Engineer: What is the target, and where does the binder sit?

Analyst: It is the energy transducer TonB from Antarcticibacterium, possibly a single domain. An antibody Fv covers a patch of strand, loop and helix bearing both acidic and basic side chains.

Engineer: The target sequence is: MRIFKALIVFALFTNFSFAQENTTVEGNKVTQKEVAPIWPGCEDSESTKECFNTKMNSFIKENFSYSQNDAGEWVRGKSTVSFTVDDTGKVTNVETEGPEPIVNKEVERVVRSFPKLKPGMRGENPVAINYQMSFNF

The starting Fv is: VH: EVQLVESGGGLVQPGGSLRLSCAASGYTISSYYTHWVRQAPGKGLEWVGYNYLKSSYSNYNEKFKGRFTISSDKSKNTAYLQMNSLRAEDTAVYYCSREEDTYSLLYWGQGTLVTVSS VL: DIQMTQSPSSLSASVGDRVTITCRASQAISNYLAWYQQKPGKAPKLLIYSASSLQTGVPSRFSGSGSGTDFTLTISSLQPEDFATYYCQETLYQDPTFGQGTKVEIK

A model of the two together, with the target as the first chain:
Amino acid sequence: MRIFKALIVFALFTNFSFAQENTTVEGNKVTQKEVAPIWPGCEDSESTKECFNTKMNSFIKENFSYSQNDAGEWVRGKSTVSFTVDDTGKVTNVETEGPEPIVNKEVERVVRSFPKLKPGMRGENPVAINYQMSFNF
Amino acid sequence: EVQLVESGGGLVQPGGSLRLSCAASGYTISSYYTHWVRQAPGKGLEWVGYNYLKSSYSNYNEKFKGRFTISSDKSKNTAYLQMNSLRAEDTAVYYCSREEDTYSLLYWGQGTLVTVSS
Amino acid sequence: DIQMTQSPSSLSASVGDRVTITCRASQAISNYLAWYQQKPGKAPKLLIYSASSLQTGVPSRFSGSGSGTDFTLTISSLQPEDFATYYCQETLYQDPTFGQGTKVEIK
């Protein structure tokens, strides 16, 4: 499955931005690892990243609905979605890009319907994490 | 210590507009999601939407999209519910509430009554 | 989207009775459920969060249980001040949904 995991960033076509690093204890800084958002029910998983991907893909499969265009044809296509999991764990800033507006609109609806996630963390501080991923329908 | 006070309710004709205010004290409104919840007379609680100023994000119950806008003003420590194209079925007490880390609504204002009637 | 169904819609009970109110979610919500009490003319008051955690200051006769789709609020020994309407709310999804409410009347 084509899912980007980013503690910080993603990205294919573009520049990769990093917000903050883990703090190292040395003269006075502690390196703190970033932890990605956690999907509900994945808290005790051996791999929260794999659990996240499994849960998200199942959610999309279960909730995506195909629609017909004005000519009565079932519309399929690729859609690239970007979204943010904010520092409270809510999915925000959902945007899509792809050749079929009907597919893009349905992807937006489904992604906006994600459950709240445990937010990404940098040390003990919640942080916003951006995602970008592509799906074929 | 944490308090929310709604204001701006009143009588308005169908098709009219009102802006409700939710003044927060004891905390910084921009650090939390603020919810609006309404209750028509004799009816249950209905979620209207929320706003989070830190991420400039609002979300709405679909039945109100296009008519209601939720925003906040950090300098006044106040959230707002702008209601346009009001209908008789919008008659309700409107509450604001702060979302806690558990996603529950612990602190509520007293509510402000909006009556939409000819 | 998610529907939250409470049962019963209303009930009458005597002081001292054990009262049980149920809330059913149309899809699994883990333990992301809150219970509220509302008295006439007042704002809702949070009783239980995360399905079973008692909010500070709430009497211990209130308890919550359940996970997944089926949840219960229990009042172990009903008191006169417990006359109120009780609402559940799912707190998992971004469009949180309240139940229809359960009115508890004291005989």

Analyst: Every structure and binding outcome here is computed, not measured. HC and LC mark the binder's heavy and light chains, and numbering is sequential along each chain.

Engineer: Would you expect HC lysine 54 to arginine, HC threonine 102 to serine and LC proline 96 to glutamate to destabilise the complex? Only the lysine has a steady partner, target Asp87.

Analyst: No, the complex is likely greatly stabilised, and this variant becomes the reference for further substitutions. HC Arg54 keeps the salt bridge, HC Ser102 stays free, LC Glu96 pairs with target Lys116, and LC Gln94 gains contact with target Lys90. The new charge pair is a plausible cause, though it is not isolated.

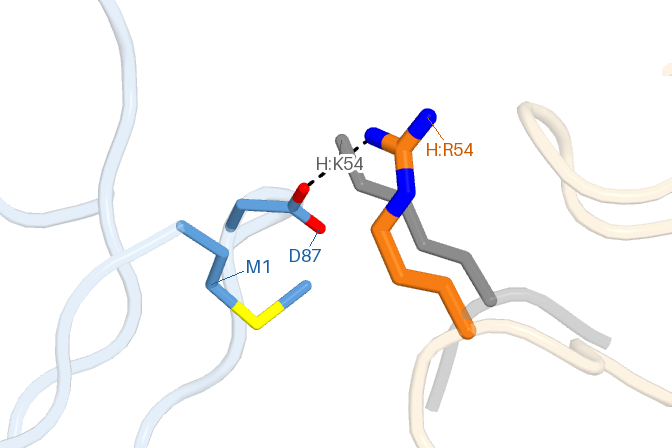
HC lysine 54 to arginine near target Met1 and Asp87, with the old side chain gray, the new orange and the target blue. Only one of the repeated predictions is pictured each time, with dashes for its possible hydrogen bonds; the text goes by what most predictions agree on, which may be fewer bonds.

Engineer: What's the effect of HC arginine 54 to serine, HC tyrosine 103 to proline and LC tyrosine 93 to arginine? The arginine pairs with target Asp87. HC Tyr103 hydrogen-bonds to the target backbone at Thr88 and Leu117 and leans on Lys116, while LC Tyr93 covers target Phe114 and Pro115.

Analyst: Strongly negative, by prediction. No reliable pose emerges, so new contacts are unknown. Losing a salt bridge and both rings may be responsible.

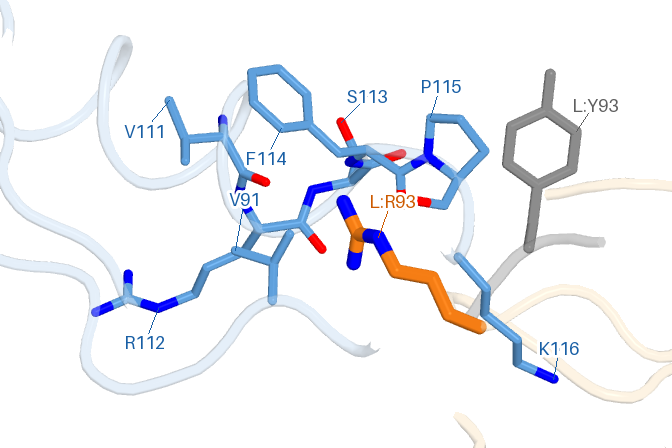
LC tyrosine 93 to arginine, overlaid on the reference pose near target Phe114 and Pro115.

Engineer: Comment on HC arginine 54 to threonine, serine 55 to glycine, tyrosine 57 to tryptophan and tyrosine 103 to arginine. The originals meet target Asp87, Asp86, Thr92 and Lys116, respectively.

Analyst: The set is predicted to disfavour binding heavily, leaving no dependable placement. It removes partners for both aspartates and may put positive charge beside target Lys116.

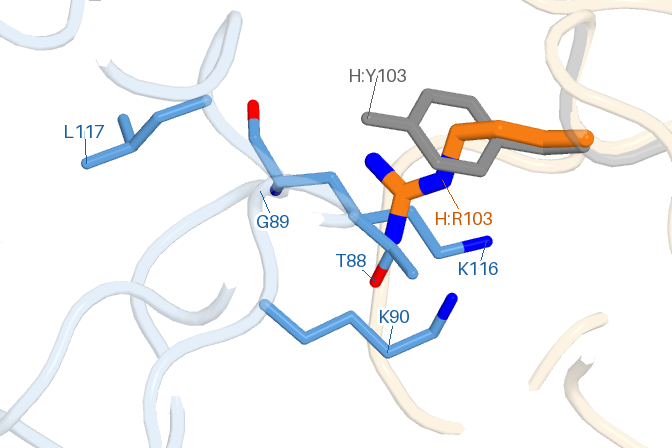
HC tyrosine 103 to arginine, overlaid on the reference pose near target Thr88 and Lys116.

Engineer: Take HC tyrosines 52 and 103 to phenylalanine, LC leucine 92 to arginine and LC tyrosine 93 to glycine. The HC tyrosines hydrogen-bond to target Asp87, Thr88 and Leu117; both LC residues touch target Pro115. Does this variant bind more tightly than the reference?

Analyst: No, far less tightly in the prediction, with its pose unresolved. Phenylalanine lacks the bonding hydroxyl, and the LC substitutions probably weaken nonpolar packing.

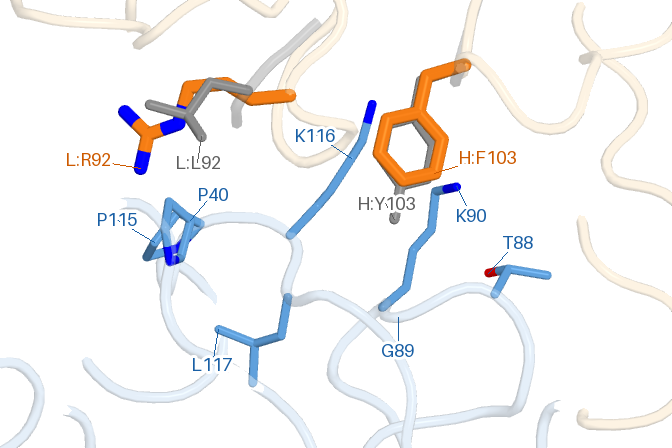
HC tyrosine 103 to phenylalanine and LC leucine 92 to arginine, overlaid on the reference pose near target Pro40, Thr88 and Lys116.

Engineer: Would HC tyrosines 33 and 103 to phenylalanine, with LC leucine 92 to methionine, destabilise the complex? The tyrosines bond to target Asp86 and the target backbone, respectively; the leucine rests against target Pro40 and Pro115.

Analyst: Yes, it is likely severely destabilised, and no clear arrangement appears. Such conservative changes suggest that the hydroxyls, leucine's shape, or both matter.

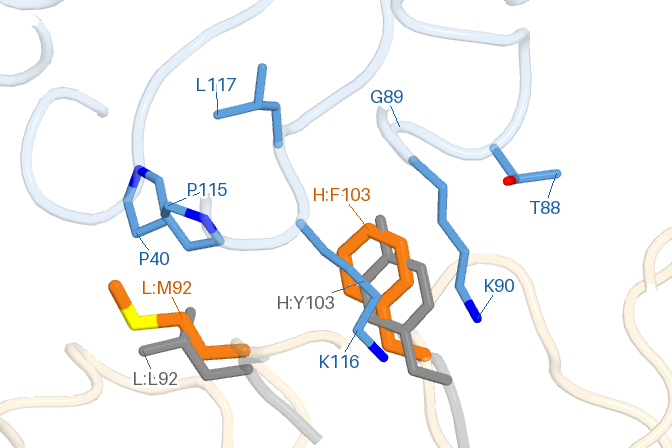
HC tyrosine 103 to phenylalanine and LC leucine 92 to methionine near target Pro40, Thr88 and Pro115.

Engineer: What's the effect of HC tyrosine 50 to arginine, HC glutamate 99 to tryptophan, LC threonine 91 to isoleucine and LC tyrosine 93 to phenylalanine? Both HC residues engage target Lys90, the threonine's backbone bonds to target Lys116, and LC Tyr93 covers target Pro115.

Analyst: Sharply negative, as modelled, without a trustworthy pose. Target Lys90 loses its salt-bridge partner and would face an arginine, probably repelling it.

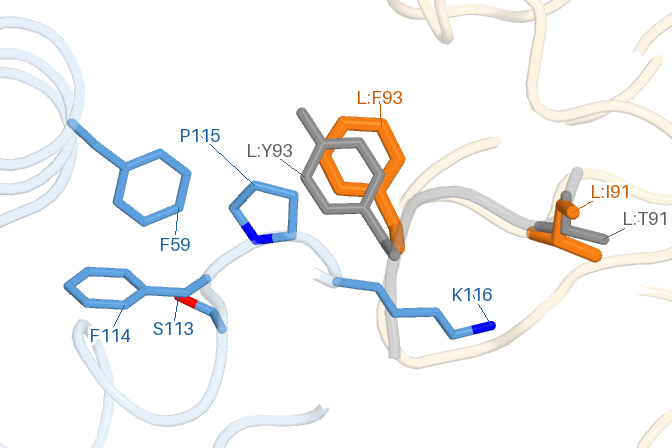
LC tyrosine 93 to phenylalanine and threonine 91 to isoleucine, overlaid on the reference pose near target Pro115 and Lys116.

Engineer: Comment on HC tyrosine 57 to histidine, LC tyrosine 32 to leucine and LC leucine 92 to valine. On the target, the first touches Thr92, the second grazes Pro40 and Glu43, and the third spans Pro40 and Pro115.

Analyst: They are expected to disfavour binding greatly. Shorter valine might not reach both prolines, but without a credible pose the cause stays open.

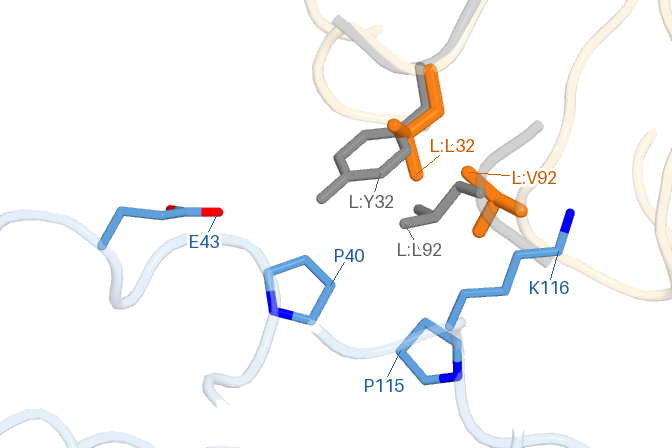
LC leucine 92 to valine and tyrosine 32 to leucine, overlaid on the reference pose near target Pro40, Glu43 and Pro115.

Engineer: Is binding tighter with HC tyrosines 33 and 57 to phenylalanine, HC tyrosine 103 to glutamate and LC leucine 92 to isoleucine? Their target partners include Asp86, Thr92, Lys116 and Pro40, respectively.

Analyst: No, predicted binding is much weaker, and the placement is uncertain. Glutamate could attract lysine, but presumably cannot replace tyrosine's packing and backbone hydrogen bonds.

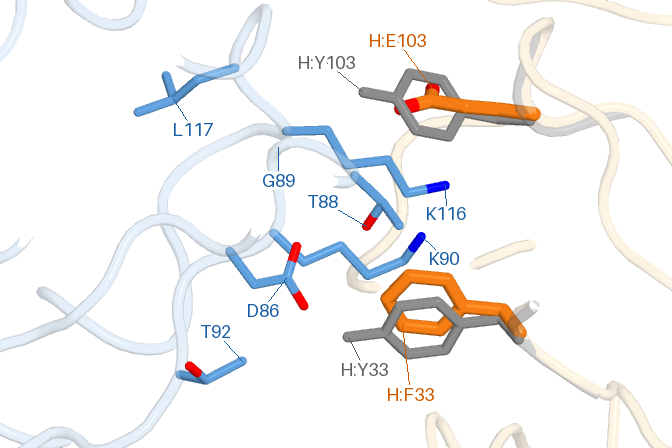
HC tyrosine 103 to glutamate and tyrosine 33 to phenylalanine, overlaid on the reference pose near target Asp86 and Lys116.

Engineer: Would HC tyrosine 50 to lysine, LC glutamine 94 to leucine and LC glutamate 96 to tyrosine destabilise the complex? The original tyrosine touches target Lys90, the glutamine bonds to the backbone of target Val91 and Phe114, and the glutamate pairs with target Lys116.

Analyst: Yes, likely by a wide margin, with no settled geometry. Leucine cannot reproduce an amide's hydrogen bonds, and both target lysines probably face less favourable charge.

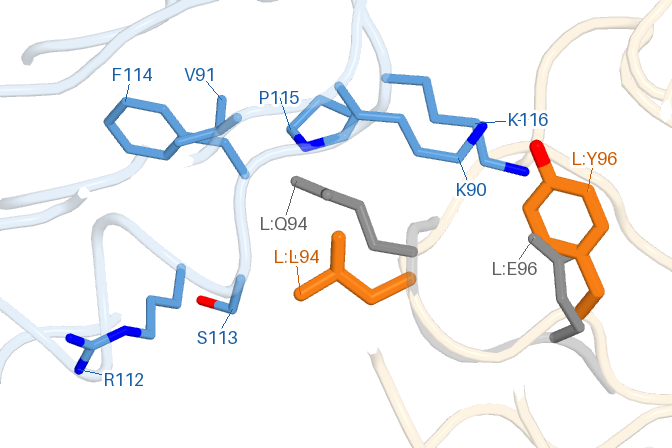
LC glutamine 94 to leucine and glutamate 96 to tyrosine, overlaid on the reference pose near target Val91 and Lys116.

Engineer: What's the effect of HC tyrosine 33 to tryptophan, serine 55 to threonine and serine 104 to alanine, plus LC glutamine 94 to tryptophan? The first two bond to target Asp86, the third has no steady partner, and the glutamine grips target backbone.

Analyst: Very negative in the prediction. No pose is convincing, but bulky tryptophans may crowd these polar contacts.

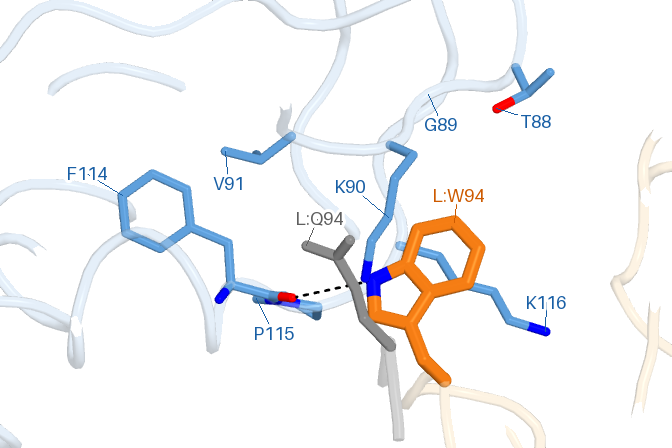
LC glutamine 94 to tryptophan near target Lys90, Val91 and Phe114.

Engineer: Comment on HC tyrosine 52 to arginine with LC tyrosine 32 to glutamate, leucine 92 to methionine and glutamate 96 to proline. In order, they meet target Asp87, Glu43 faintly, Pro115 and Lys116.

Analyst: Together they strongly disfavour computed binding, and the contacts cannot be placed. Proline removes the salt bridge to target Lys116, while LC Glu32 might repel target Glu43.

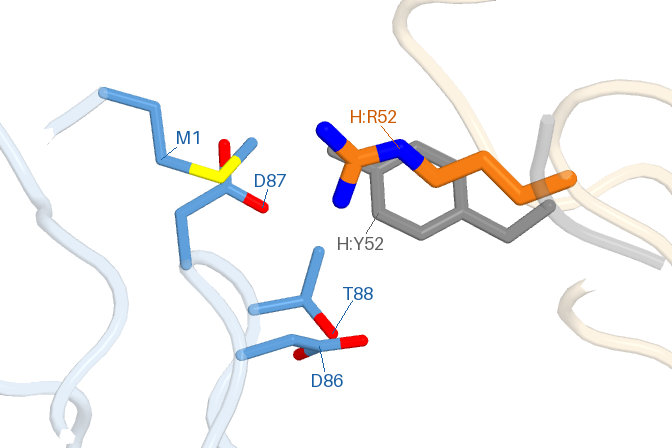
HC tyrosine 52 to arginine, overlaid on the reference pose near target Asp86 and Asp87.

Engineer: Does a variant with HC serine 31 to aspartate, tyrosine 57 to histidine and serine 58 to alanine, plus LC serine 53 to threonine, bind more tightly? Only the tyrosine steadily touches the target, at Thr92.

Analyst: Yes, it is predicted to, and all four substitutions enter the new reference. HC His57 still meets target Thr92, the others remain free, and LC Gln94 gains a hydrogen bond to the backbone of target Arg112. These contacts don't reveal which substitution helps. Since histidine is tolerated here, its earlier setback more likely reflects the accompanying LC substitutions.

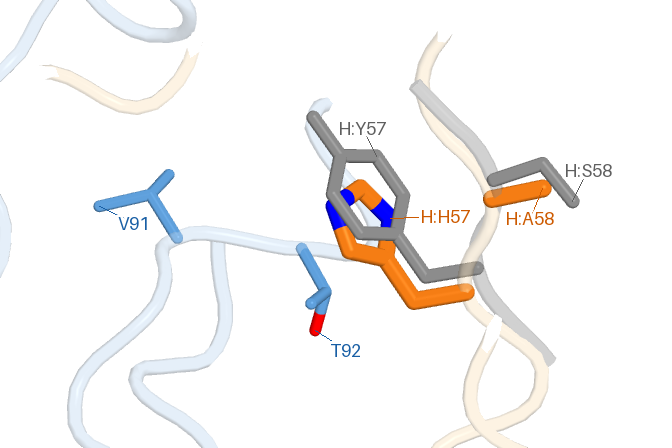
HC tyrosine 57 to histidine and serine 58 to alanine near target Val91 and Thr92.

Engineer: Would HC tyrosine 50 to valine, tyrosine 52 to threonine and tyrosine 103 to tryptophan, plus LC glutamate 96 to tyrosine, destabilise this complex? The first two contact target Lys90 and Asp87, the others target Lys116.

Analyst: Yes, it is likely much less stable, with no reliable docking. The smaller residues may leave gaps, and target Lys116 loses its counter-charge.

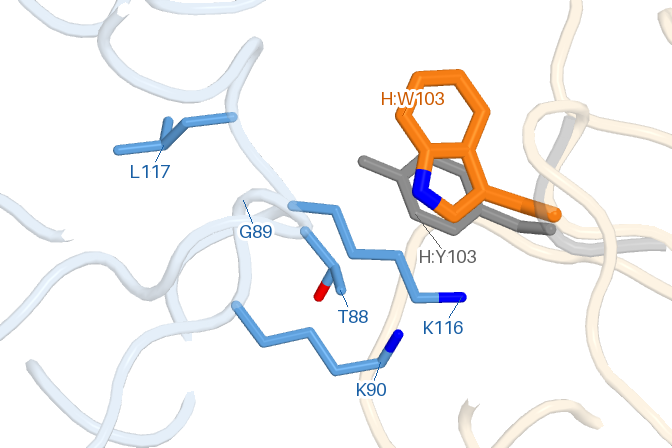
HC tyrosine 103 to tryptophan, overlaid on the reference pose near target Thr88 and Lys116.

Engineer: What's the effect of HC tyrosine 52 to histidine, HC tyrosine 103 to threonine and LC glutamine 94 to tyrosine? The first hydrogen-bonds to target Asp87, the others to target backbone.

Analyst: Heavily negative, as computed, and the pose is undetermined. All the replacements can hydrogen-bond, so reach and geometry probably matter beyond polarity.

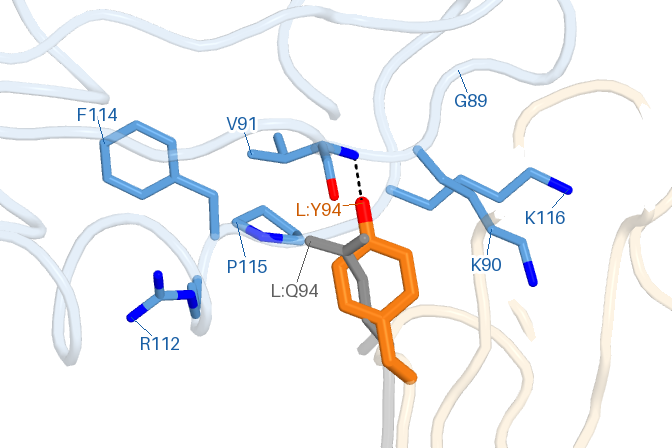
LC glutamine 94 to tyrosine near target Val91, Arg112 and Phe114.

Engineer: Comment on HC tyrosine 52 to arginine, arginine 54 to serine, serine 55 to arginine and tyrosine 103 to phenylalanine. The first three hold target Asp86 and Asp87 between them; the fourth bonds to target Thr88 and Leu117.

Analyst: They are predicted to disfavour binding greatly. HC Arg52 bridges both aspartates and HC Ser56 bonds to target Asn93, but HC Ser54 and Arg55 lack steady partners. HC Phe103 touches target Lys116 without the backbone bonds, and LC Gln94 releases target Lys90 and Val91. The new salt bridges apparently cannot repay those losses.

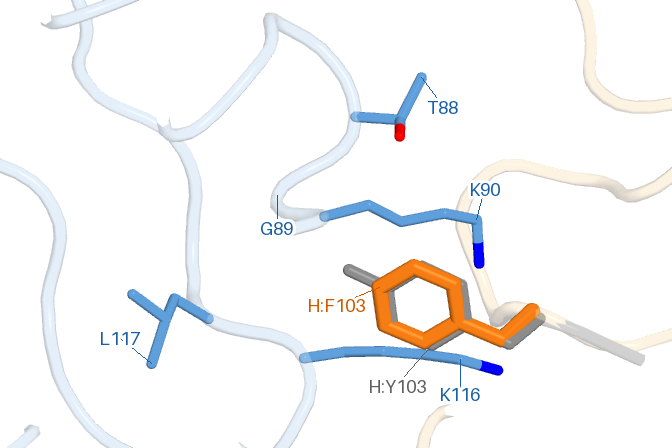
HC tyrosine 103 to phenylalanine near target Thr88, Lys116 and Leu117.

Engineer: Is binding tighter with HC tyrosine 33 to phenylalanine plus LC tyrosine 32 to phenylalanine, leucine 92 to methionine and tyrosine 93 to glutamine? The first bonds to target Asp86, the second brushes target Pro40, and the others cover target Pro115.

Analyst: No, it is expected to be far weaker, with no well-defined complex. The missing bond to target Asp86 and altered proline packing could both contribute.

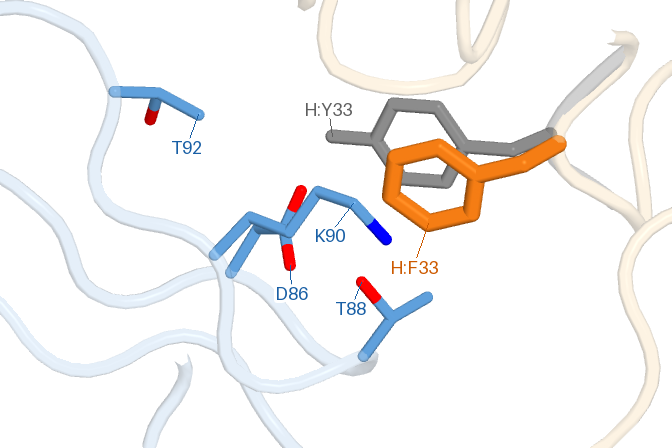
HC tyrosine 33 to phenylalanine, overlaid on the reference pose near target Asp86 and Lys90.

Engineer: Would HC tyrosines 33 and 103 to phenylalanine, with LC tyrosine 32 to arginine, destabilise the complex? The HC pair bonds to target Asp86, Thr88 and Leu117; the LC ring skims target Pro40 and Glu43.

Analyst: Yes, likely severely, and no firm pose results. The lost hydroxyls are again suspects, although neither is removed alone.

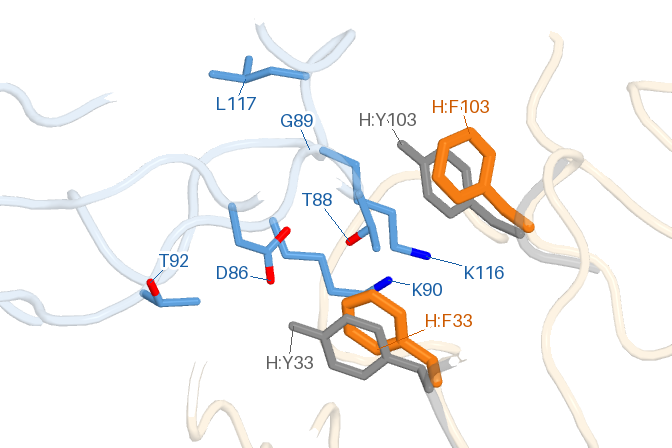
HC tyrosines 33 and 103 to phenylalanine, overlaid on the reference pose near target Asp86, Thr88 and Leu117.

Engineer: Which design comes out best overall?

Analyst: The one carrying HC Asp31, Arg54, His57, Ala58 and Ser102 with LC Thr53 and Glu96. Its predicted binding is far better than the start's, and its interface is modelled with confidence.

Its sequence is: VH: EVQLVESGGGLVQPGGSLRLSCAASGYTISDYYTHWVRQAPGKGLEWVGYNYLRSSHANYNEKFKGRFTISSDKSKNTAYLQMNSLRAEDTAVYYCSREEDSYSLLYWGQGTLVTVSS VL: DIQMTQSPSSLSASVGDRVTITCRASQAISNYLAWYQQKPGKAPKLLIYSASTLQTGVPSRFSGSGSGTDFTLTISSLQPEDFATYYCQETLYQDETFGQGTKVEIK

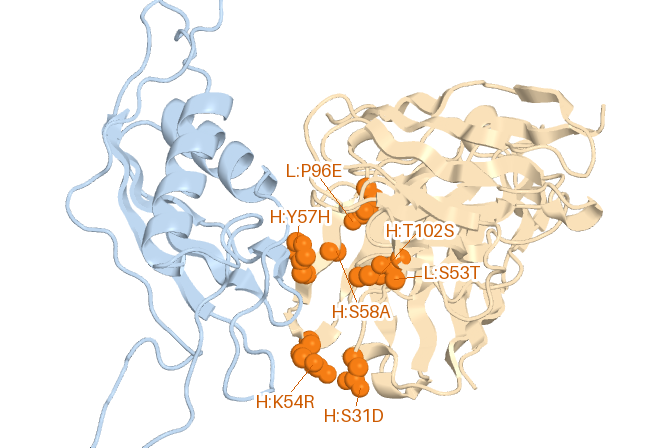
The whole final complex, with the target pale blue, the binder pale orange and side chains that differ from the start as orange spheres.

Engineer: What does this target want from a binder?

Analyst: The predictions favour complementary charges: acids at HC 99 and LC 96 for target Lys90 and Lys116, and a base at HC 54 for target Asp87. They favour hydroxyls on HC Tyr33, Tyr52 and Ser55 for the target's aspartates, with HC Tyr103 and LC Gln94 reaching its backbone. Packing comes from HC Tyr50 against target Lys90 and from LC Leu92 and Tyr93 around target Pro115, while the backbone of LC 91 and 92 holds target Lys116. HC 57 accepts tyrosine or histidine.

They argue against stripping those hydroxyls, placing positive charge near the target's lysines, or reshaping LC 92 to 94. Because the substitutions come in groups, each single-position preference remains an inference.